The target is a diguanylate cyclase from Alteromonadales.

Target sequence: MMPKSSNLLQTEESAYLNRVFTDIDQTLMLVGTSQSTQNLSVTFEKTFNVVTASNTQDIFKALGSENIDLILVDTAGDNELWIESLRYIRSSSLLNLIPVIVLSEKNSVYEQLTALELGALDCLLKPVNPFLLTAKISNYMKLMKNVRELELVSSTDGLTGLANKMQLDTTLLSEWHRMRRSKRPLCALMIDVDHFKLFNDAYGHLEGDECLKSVAEVIKHVTGRDSDFAARFGGEEFVILLPCTEKSGAEKIAQTLLTKIVALKIPSASKQHKFLSVSIGVSSCQPHDIDAQGIEPSWLLEEADKNMYKAKQNGRNQYCL

Starting minibinder sequence: MTREELQRAYIAEYKALQRGHRREIRRLVDQGAPYEAFEEAKEYFNQLNFEATQRFDRALAAL

Folding the sequences together gives this model.
């Protein structure tokens, strides 16, 4: 064992951290129940304001008492705590931008995949060097300080002004749980512009962009209730979420969209249709019933997507449910 | 207002809503409130932020 050279290395690392990562007014929440969590806390306290949490009450106390800049989760011991905590944070539109890093046990692919699927910024495999981890956390805090403001102002799609996919994902989770509690139905529409690639090939991308803007304006008009939600999912795809809406109400909105988009009289690039049209998939559920069956909120969009594909195969310019 | 001025105003409102949510969490902790109260607070502030985002999006569209 070489204790003198190990001690010298730790002294050099500490001095380096002090030179590069000077006195930082950054707050780190450290979540965990193990001895390794306590050991990390001692190291981190030299650089950050550290708030520790070992249960749900501790987490809420920290969230209410501090402006948290980053959450570090040590998954050793009680894995359920970090899952519930991540879900609460990610389902809050005001907390979901707090970066979360997960320290996973060696060779735990399931923990790493679960953490990333729940929206953790990074998942690091133990064992970790505490000084290197301190430097990584400082770098993430610095980088994310400005990125959080950019994410706020980029919650909408720049072309259409509808919500973007990130905001859709957040809103779906929020509305699913709200409808589950109130025992109300939730519907989704998946909307795709028919032959859009062919349209761009024929008329150019600037005309394609104007086409998407026109479709988005119809969507905004049809979704006039404060509770309705509309987003651009990607490329030429749009999503509508309809809380407190029965299947028949969603069908009426789908039919109105089909009619109003054709009424724009935008020339189709397809010989099969005179005017630009969309294909729509509709899905409907009662979240309080379906959640009890273990079905996740993502099912709603997946079913709408399947039905949209069916509408395309049935000849386009229609909806399917 | 310019786009930049609208963005700064929205960021300020977002931060004010964050402080409001944090204060409500603190109040609920001090009262020993059940977990459901924290969920209700989250949903209330989610709605307020959704409305703020809608006003911001409308203001941007009007430029």

All structures and binding effects here were computed rather than measured, and may be mistaken.

## Candidate 1

With Q7A and F56Y in place, predicted binding was weaker than for the starting design, which remained the incumbent. On the binder's first helix, Q7 had rested against the target's V153, a contact the short alanine gave up. On its second helix, F56 had grazed the same valine, whereas tyrosine found no steady partner. The pose also shifted, so neither replacement could be blamed alone.

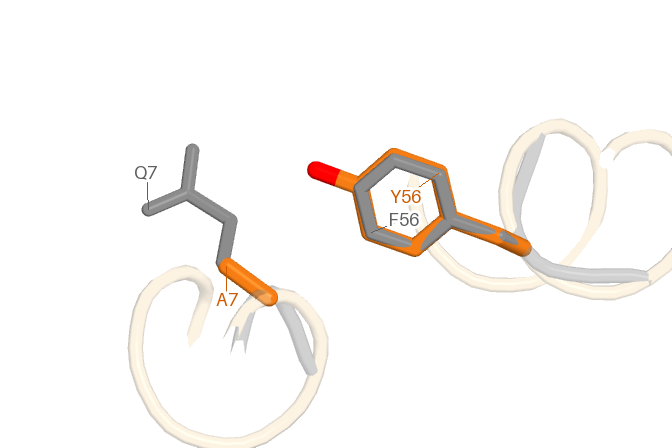
F56Y and Q7A, with the old binder laid onto the new pose, old side chains gray and new ones orange; target residues, otherwise blue, are too distant to be drawn. In every panel, a dashed line is a polar contact in that particular model; the text goes by what most predictions agree on, which may be fewer bonds.

## Candidate 2

Together, Y14V, E43Q and F45A lowered predicted affinity sharply. The binder's Y14 had hydrogen-bonded to the backbone of target S93 and packed against L94 and L152; valine kept only L152. F45 had also leaned on target L94, which alanine merely brushed. Q43 gained just a glancing contact with target E296. Although the binder's H21 reached L94 in the shifted pose, removing both aromatic rings probably left that leucine poorly covered.

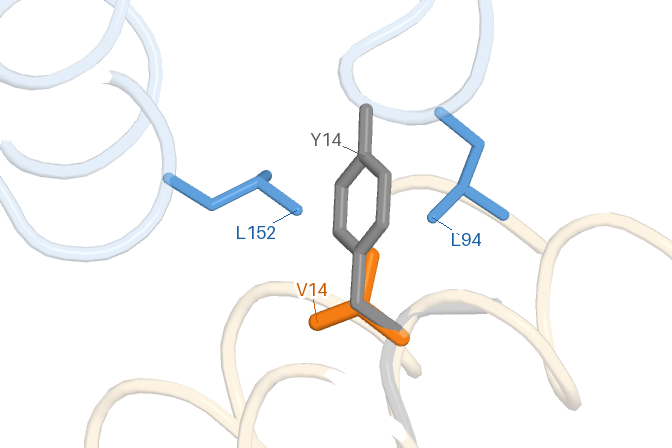
Y14V beside target L94 and L152, with the old binder laid onto the new pose.

## Candidate 3

The N49H, D57Q variant was predicted to engage the target more strongly than the incumbent, and took its place. On the second helix, H49 kept asparagine's hydrogen bond to target S93 and its contact with L94, while adding packing against S93. A flat, polar ring plausibly suited this meeting of a serine and a leucine. Q57 reached target A163, where aspartate had lacked a steady partner.

The pose shifted too: the binder's R22 met target E66 and its F50 met T171, while its Y14 lost the bond to the S93 backbone. The gain could not be assigned to either replacement.

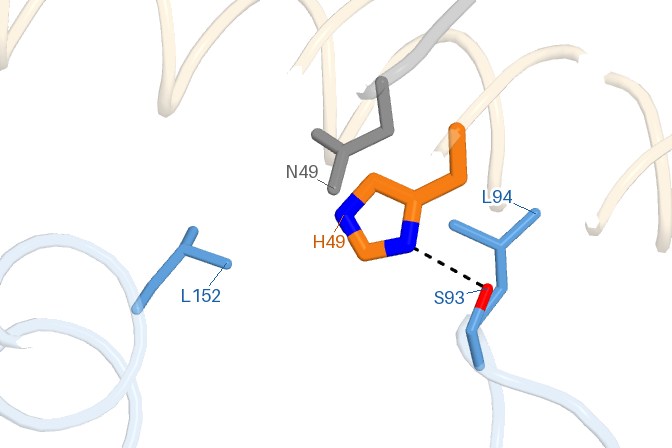
N49H with target S93, L94 and L152.

## Candidate 4

With Q7A and Q57L added to the new incumbent, modelled binding was much weaker. Alanine barely reached target V153, leucine lost glutamine's contact with target A163, and the pose moved. Both ends of the binder had given up a contact, though these small changes did not readily explain so large a drop.

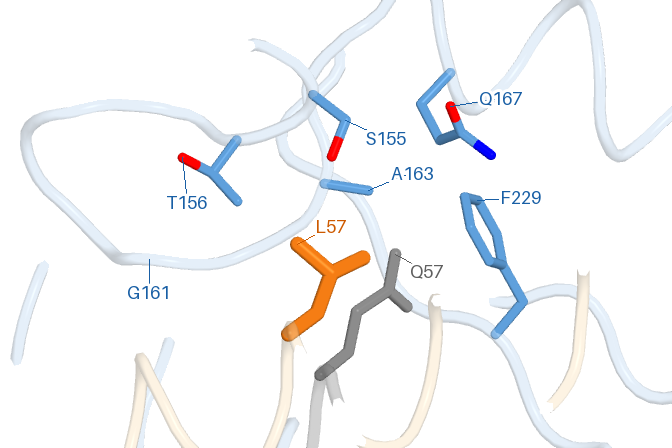
Q57L near target S155, T156, G161, A163, Q167 and F229.

## Candidate 5

The combination Q7A, Y35F and H49Y cut predicted affinity steeply. No reliable pose emerged, so the new contacts were unknown. In the incumbent, Q7 had met target V153, Y35 had packed against target F60, and H49 had bonded to target S93. The larger tyrosine may have fitted poorly at position 49, but Q7A had already appeared in weaker candidates.

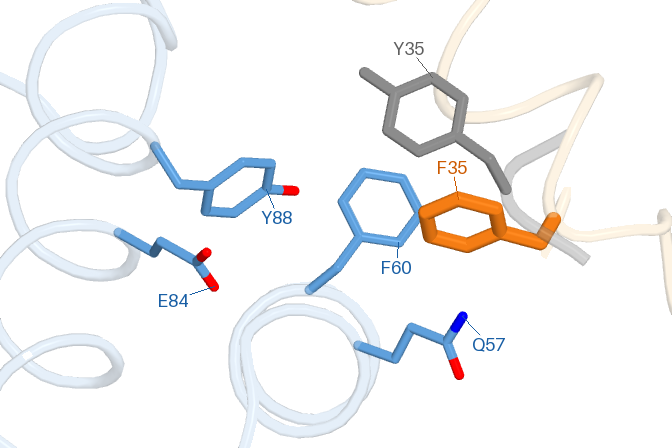
Y35F near target Q57, F60, E84 and Y88.

## Candidate 6

The Q7N, H49D, F56Y variant engaged the target less strongly than the incumbent in the prediction. The shorter N7 only skimmed target V153, and Y56 stayed marginal, near target S155. D49 preserved the hydrogen bond to target S93 and the L94 contact, but lost histidine's packing on S93. The binder's Y14 regained its bond to the S93 backbone, while its N46 lost contact with target S92. Keeping hydrogen bonds apparently did not make up for thinner packing.

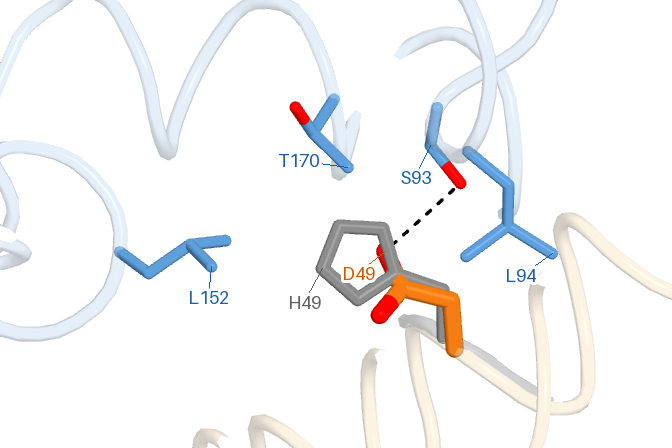
H49D with target S93, L94, L152 and T170.

## Candidate 7

With Y14H, L17F and K42E in place, binding was expected to be far weaker than the incumbent's, and no dependable pose was found. The binder's Y14 and L17 had both packed against target L94, with Y14 also bonding to its backbone. K42 had lain along target Y88, S91 and S92, hydrogen-bonding to S91. Glutamate shortens that side chain and reverses its charge, but reshaping the surface around L94 could equally have been responsible.

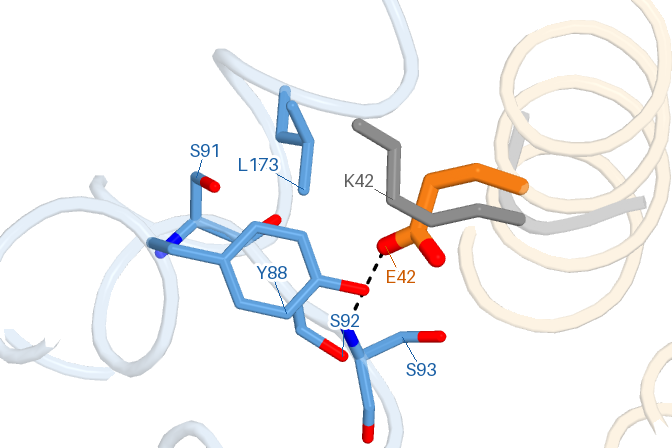
K42E near target Y88, S91, S92, S93 and L173.

## Candidate 8

Pairing H49Y with Q57L greatly lowered computed affinity, again without a trustworthy pose. The replacements removed the histidine bonded to target S93 and the glutamine touching target A163. Both candidates containing H49Y had now lacked a convincing pose, suggesting that tyrosine was too bulky there, although it was never tested alone.

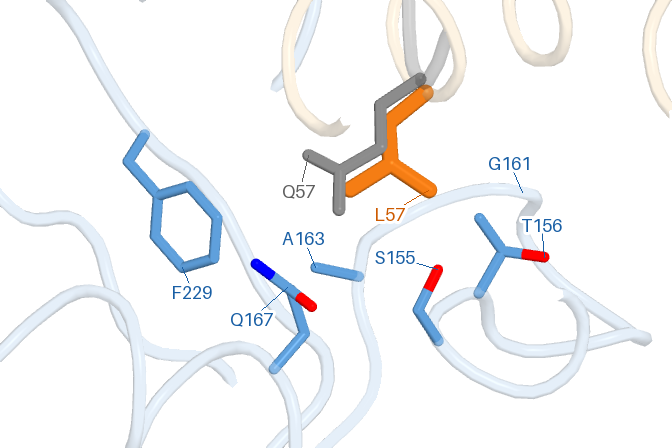
Q57L near target S155, T156, G161, A163, Q167 and F229, with the variant laid onto the earlier design's pose.

## Candidate 9

The F38W, F56V, R58M variant was predicted to bind much less strongly than the incumbent. On the second helix, W38 retained phenylalanine's packing against target F60 and Y88, and its backbone hydrogen bond to Y88. However, the binder's H21 lost target L95 and its Y35 lost F60, perhaps because the larger ring displaced them. V56 lost light contacts with target S155 and T156, and the uncharged M58 could not keep arginine's salt bridge to target D226.

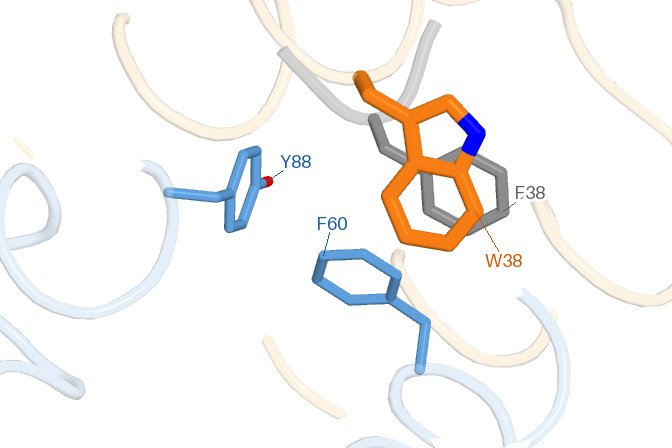
F38W with target F60 and Y88.

## Candidate 10

With H21F, F50L and Q57L in place, predicted binding was stronger, and this candidate became the incumbent. On the first helix, H21 had hydrogen-bonded to target Y88 and packed against Y88 and L95. Phenylalanine gave up the bond but extended the packing to L94. A nonpolar ring seemed well suited to this patch of tyrosine and leucines.

Meanwhile, L50 and L57 lost their predecessors' contacts with target T171 and A163, and the binder's N46 lost target S92. H21F was thus the likeliest contributor, though it was not isolated. The result also showed that Q57L, previously seen only in weaker candidates, could be tolerated.

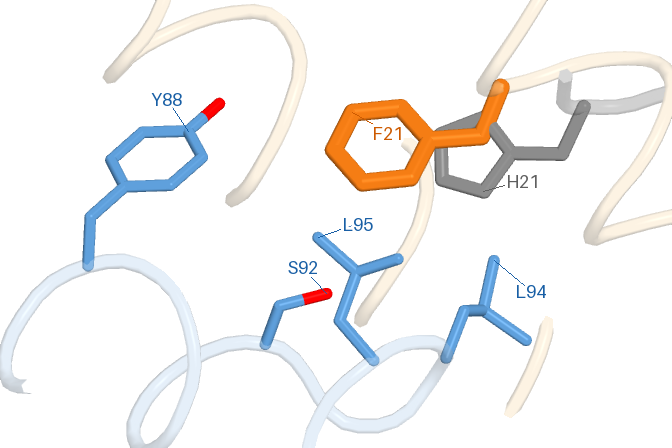
H21F with target Y88, S92, L94 and L95.

## Candidate 11

Introducing I11A, Y14R and F21Y reduced predicted affinity severely. A11 lost isoleucine's packing against target E149, and the binder's K15 lost its salt bridge to that glutamate. R14 only grazed target L94, L97 and E151, where tyrosine had sat against L94 and L152. Y21 kept both target L94 and L95 but traded packing on Y88 for a hydrogen bond, and the binder's E39 also left Y88. As with the earlier replacements of Y14, the loss of its broad ring was a plausible cause among several.

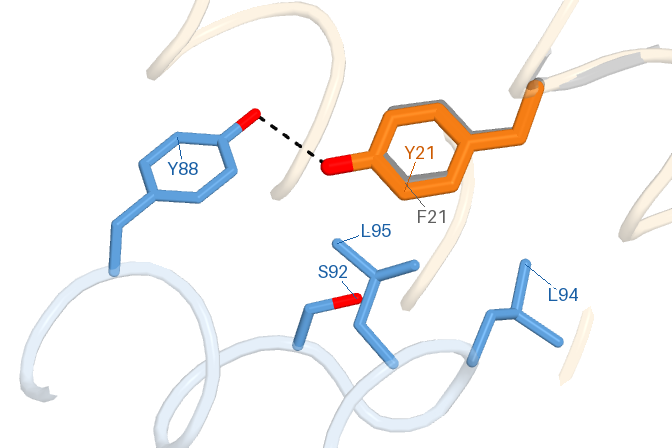
F21Y with target Y88, S92, L94 and L95, with the old binder laid onto the new pose.

## Candidate 12

The R26H, V29W, F38V variant bound far less strongly than the incumbent in the model, which offered no credible pose. The binder's R26 had bonded to the backbone of target G64, V29 had fitted against target F60 and K61, and F38 had spanned target F60 and Y88. Histidine may have lacked reach, tryptophan may have crowded the target helix, and valine may have left a gap.

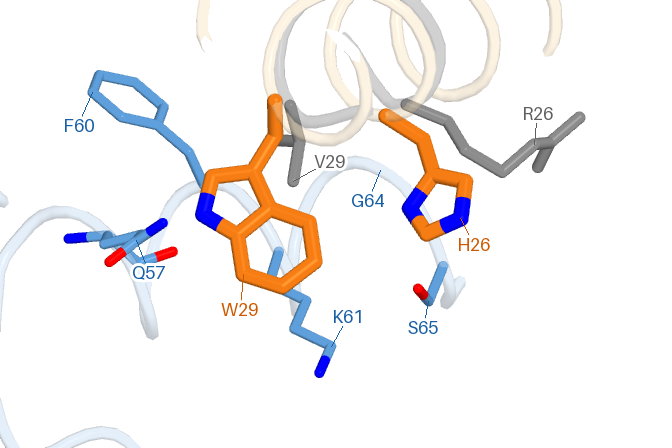
V29W and R26H near target Q57, F60, K61, G64 and S65, with the variant laid onto the earlier design's pose.

## Candidate 13

With F21H and E40D in place, computed binding was much weaker than the incumbent's. The restored histidine packed only against target L95, losing Y88 and L94, and the binder's R22 lost target E66. D40 formed a salt bridge with target R181 where glutamate had made no steady contact, yet this did not offset the losses. The reversal supported a preference for phenylalanine at position 21, although E40D may have contributed to the drop.

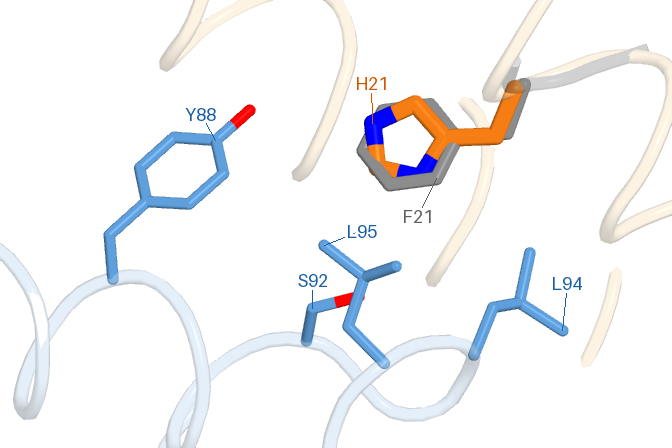
F21H with target Y88, S92, L94 and L95, with the old binder laid onto the new pose.

## Candidate 14

Together, I11S, F56R and A61G lowered predicted affinity. Serine left target E149 and barely met L152, and the binder's K15 again lost its salt bridge. R56 exchanged a faint contact with target V153 for a hydrogen bond to S155, while G61 brushed target G161 and K220. The binder's R3, L57 and A62 also reached target T156, F229 and L162, respectively. These peripheral gains seemingly mattered less than the losses at E149, though glycine may also have loosened the helix end.

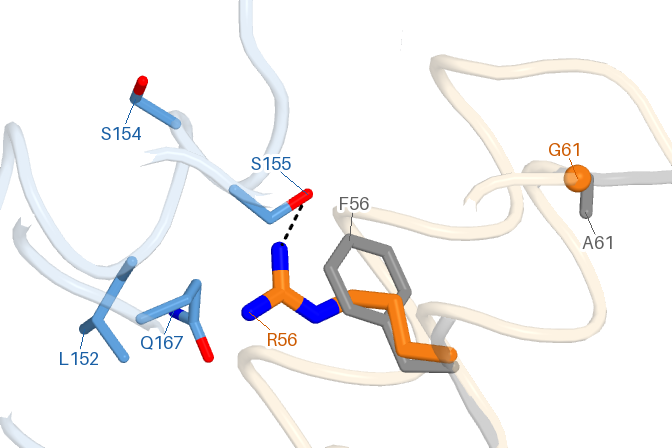
F56R and A61G near target L152, S154, S155 and Q167, with the old binder laid onto the new pose.

## What the predictions favor

Candidate 10 was the best overall, carrying H21F, N49H, F50L and D57L relative to the start. Its predicted binding was far stronger than the starting design's, and its interface was modelled with confidence.

Final sequence: MTREELQRAYIAEYKALQRGFRREIRRLVDQGAPYEAFEEAKEYFNQLHLEATQRFLRALAAL

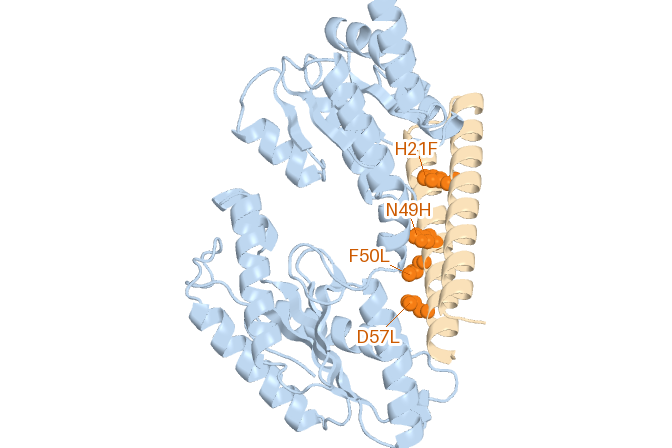
The final complex, with the target pale blue, the binder pale orange and side chains that differ from the start as orange spheres.

Because replacements always came in groups, these preferences are inferences. The predictions favor hydrophobic cover for the target's L94, supplied by the binder's Y14, L17, F21 and F45, with F21 also reaching Y88 and L95. They favor polar side chains along the neighboring loop: binder Q18 bonding to the L94 backbone, and K42, N46 and H49 bonding to target S91 or S93.

On one flank, the binder's I25, V29, Y35 and F38 supply nonpolar packing against target F60, while R26 reaches the G64 backbone. On the other, binder Q7 and Y10 meet target V153 and L152, while I11 and the positively charged K15 hold E149.

The predictions argue against shortening binder positions 7 and 11, replacing Y14, making position 21 more polar, resizing F38, or putting tyrosine at 49. They give little support to trading central packing for new polar contacts at the rim.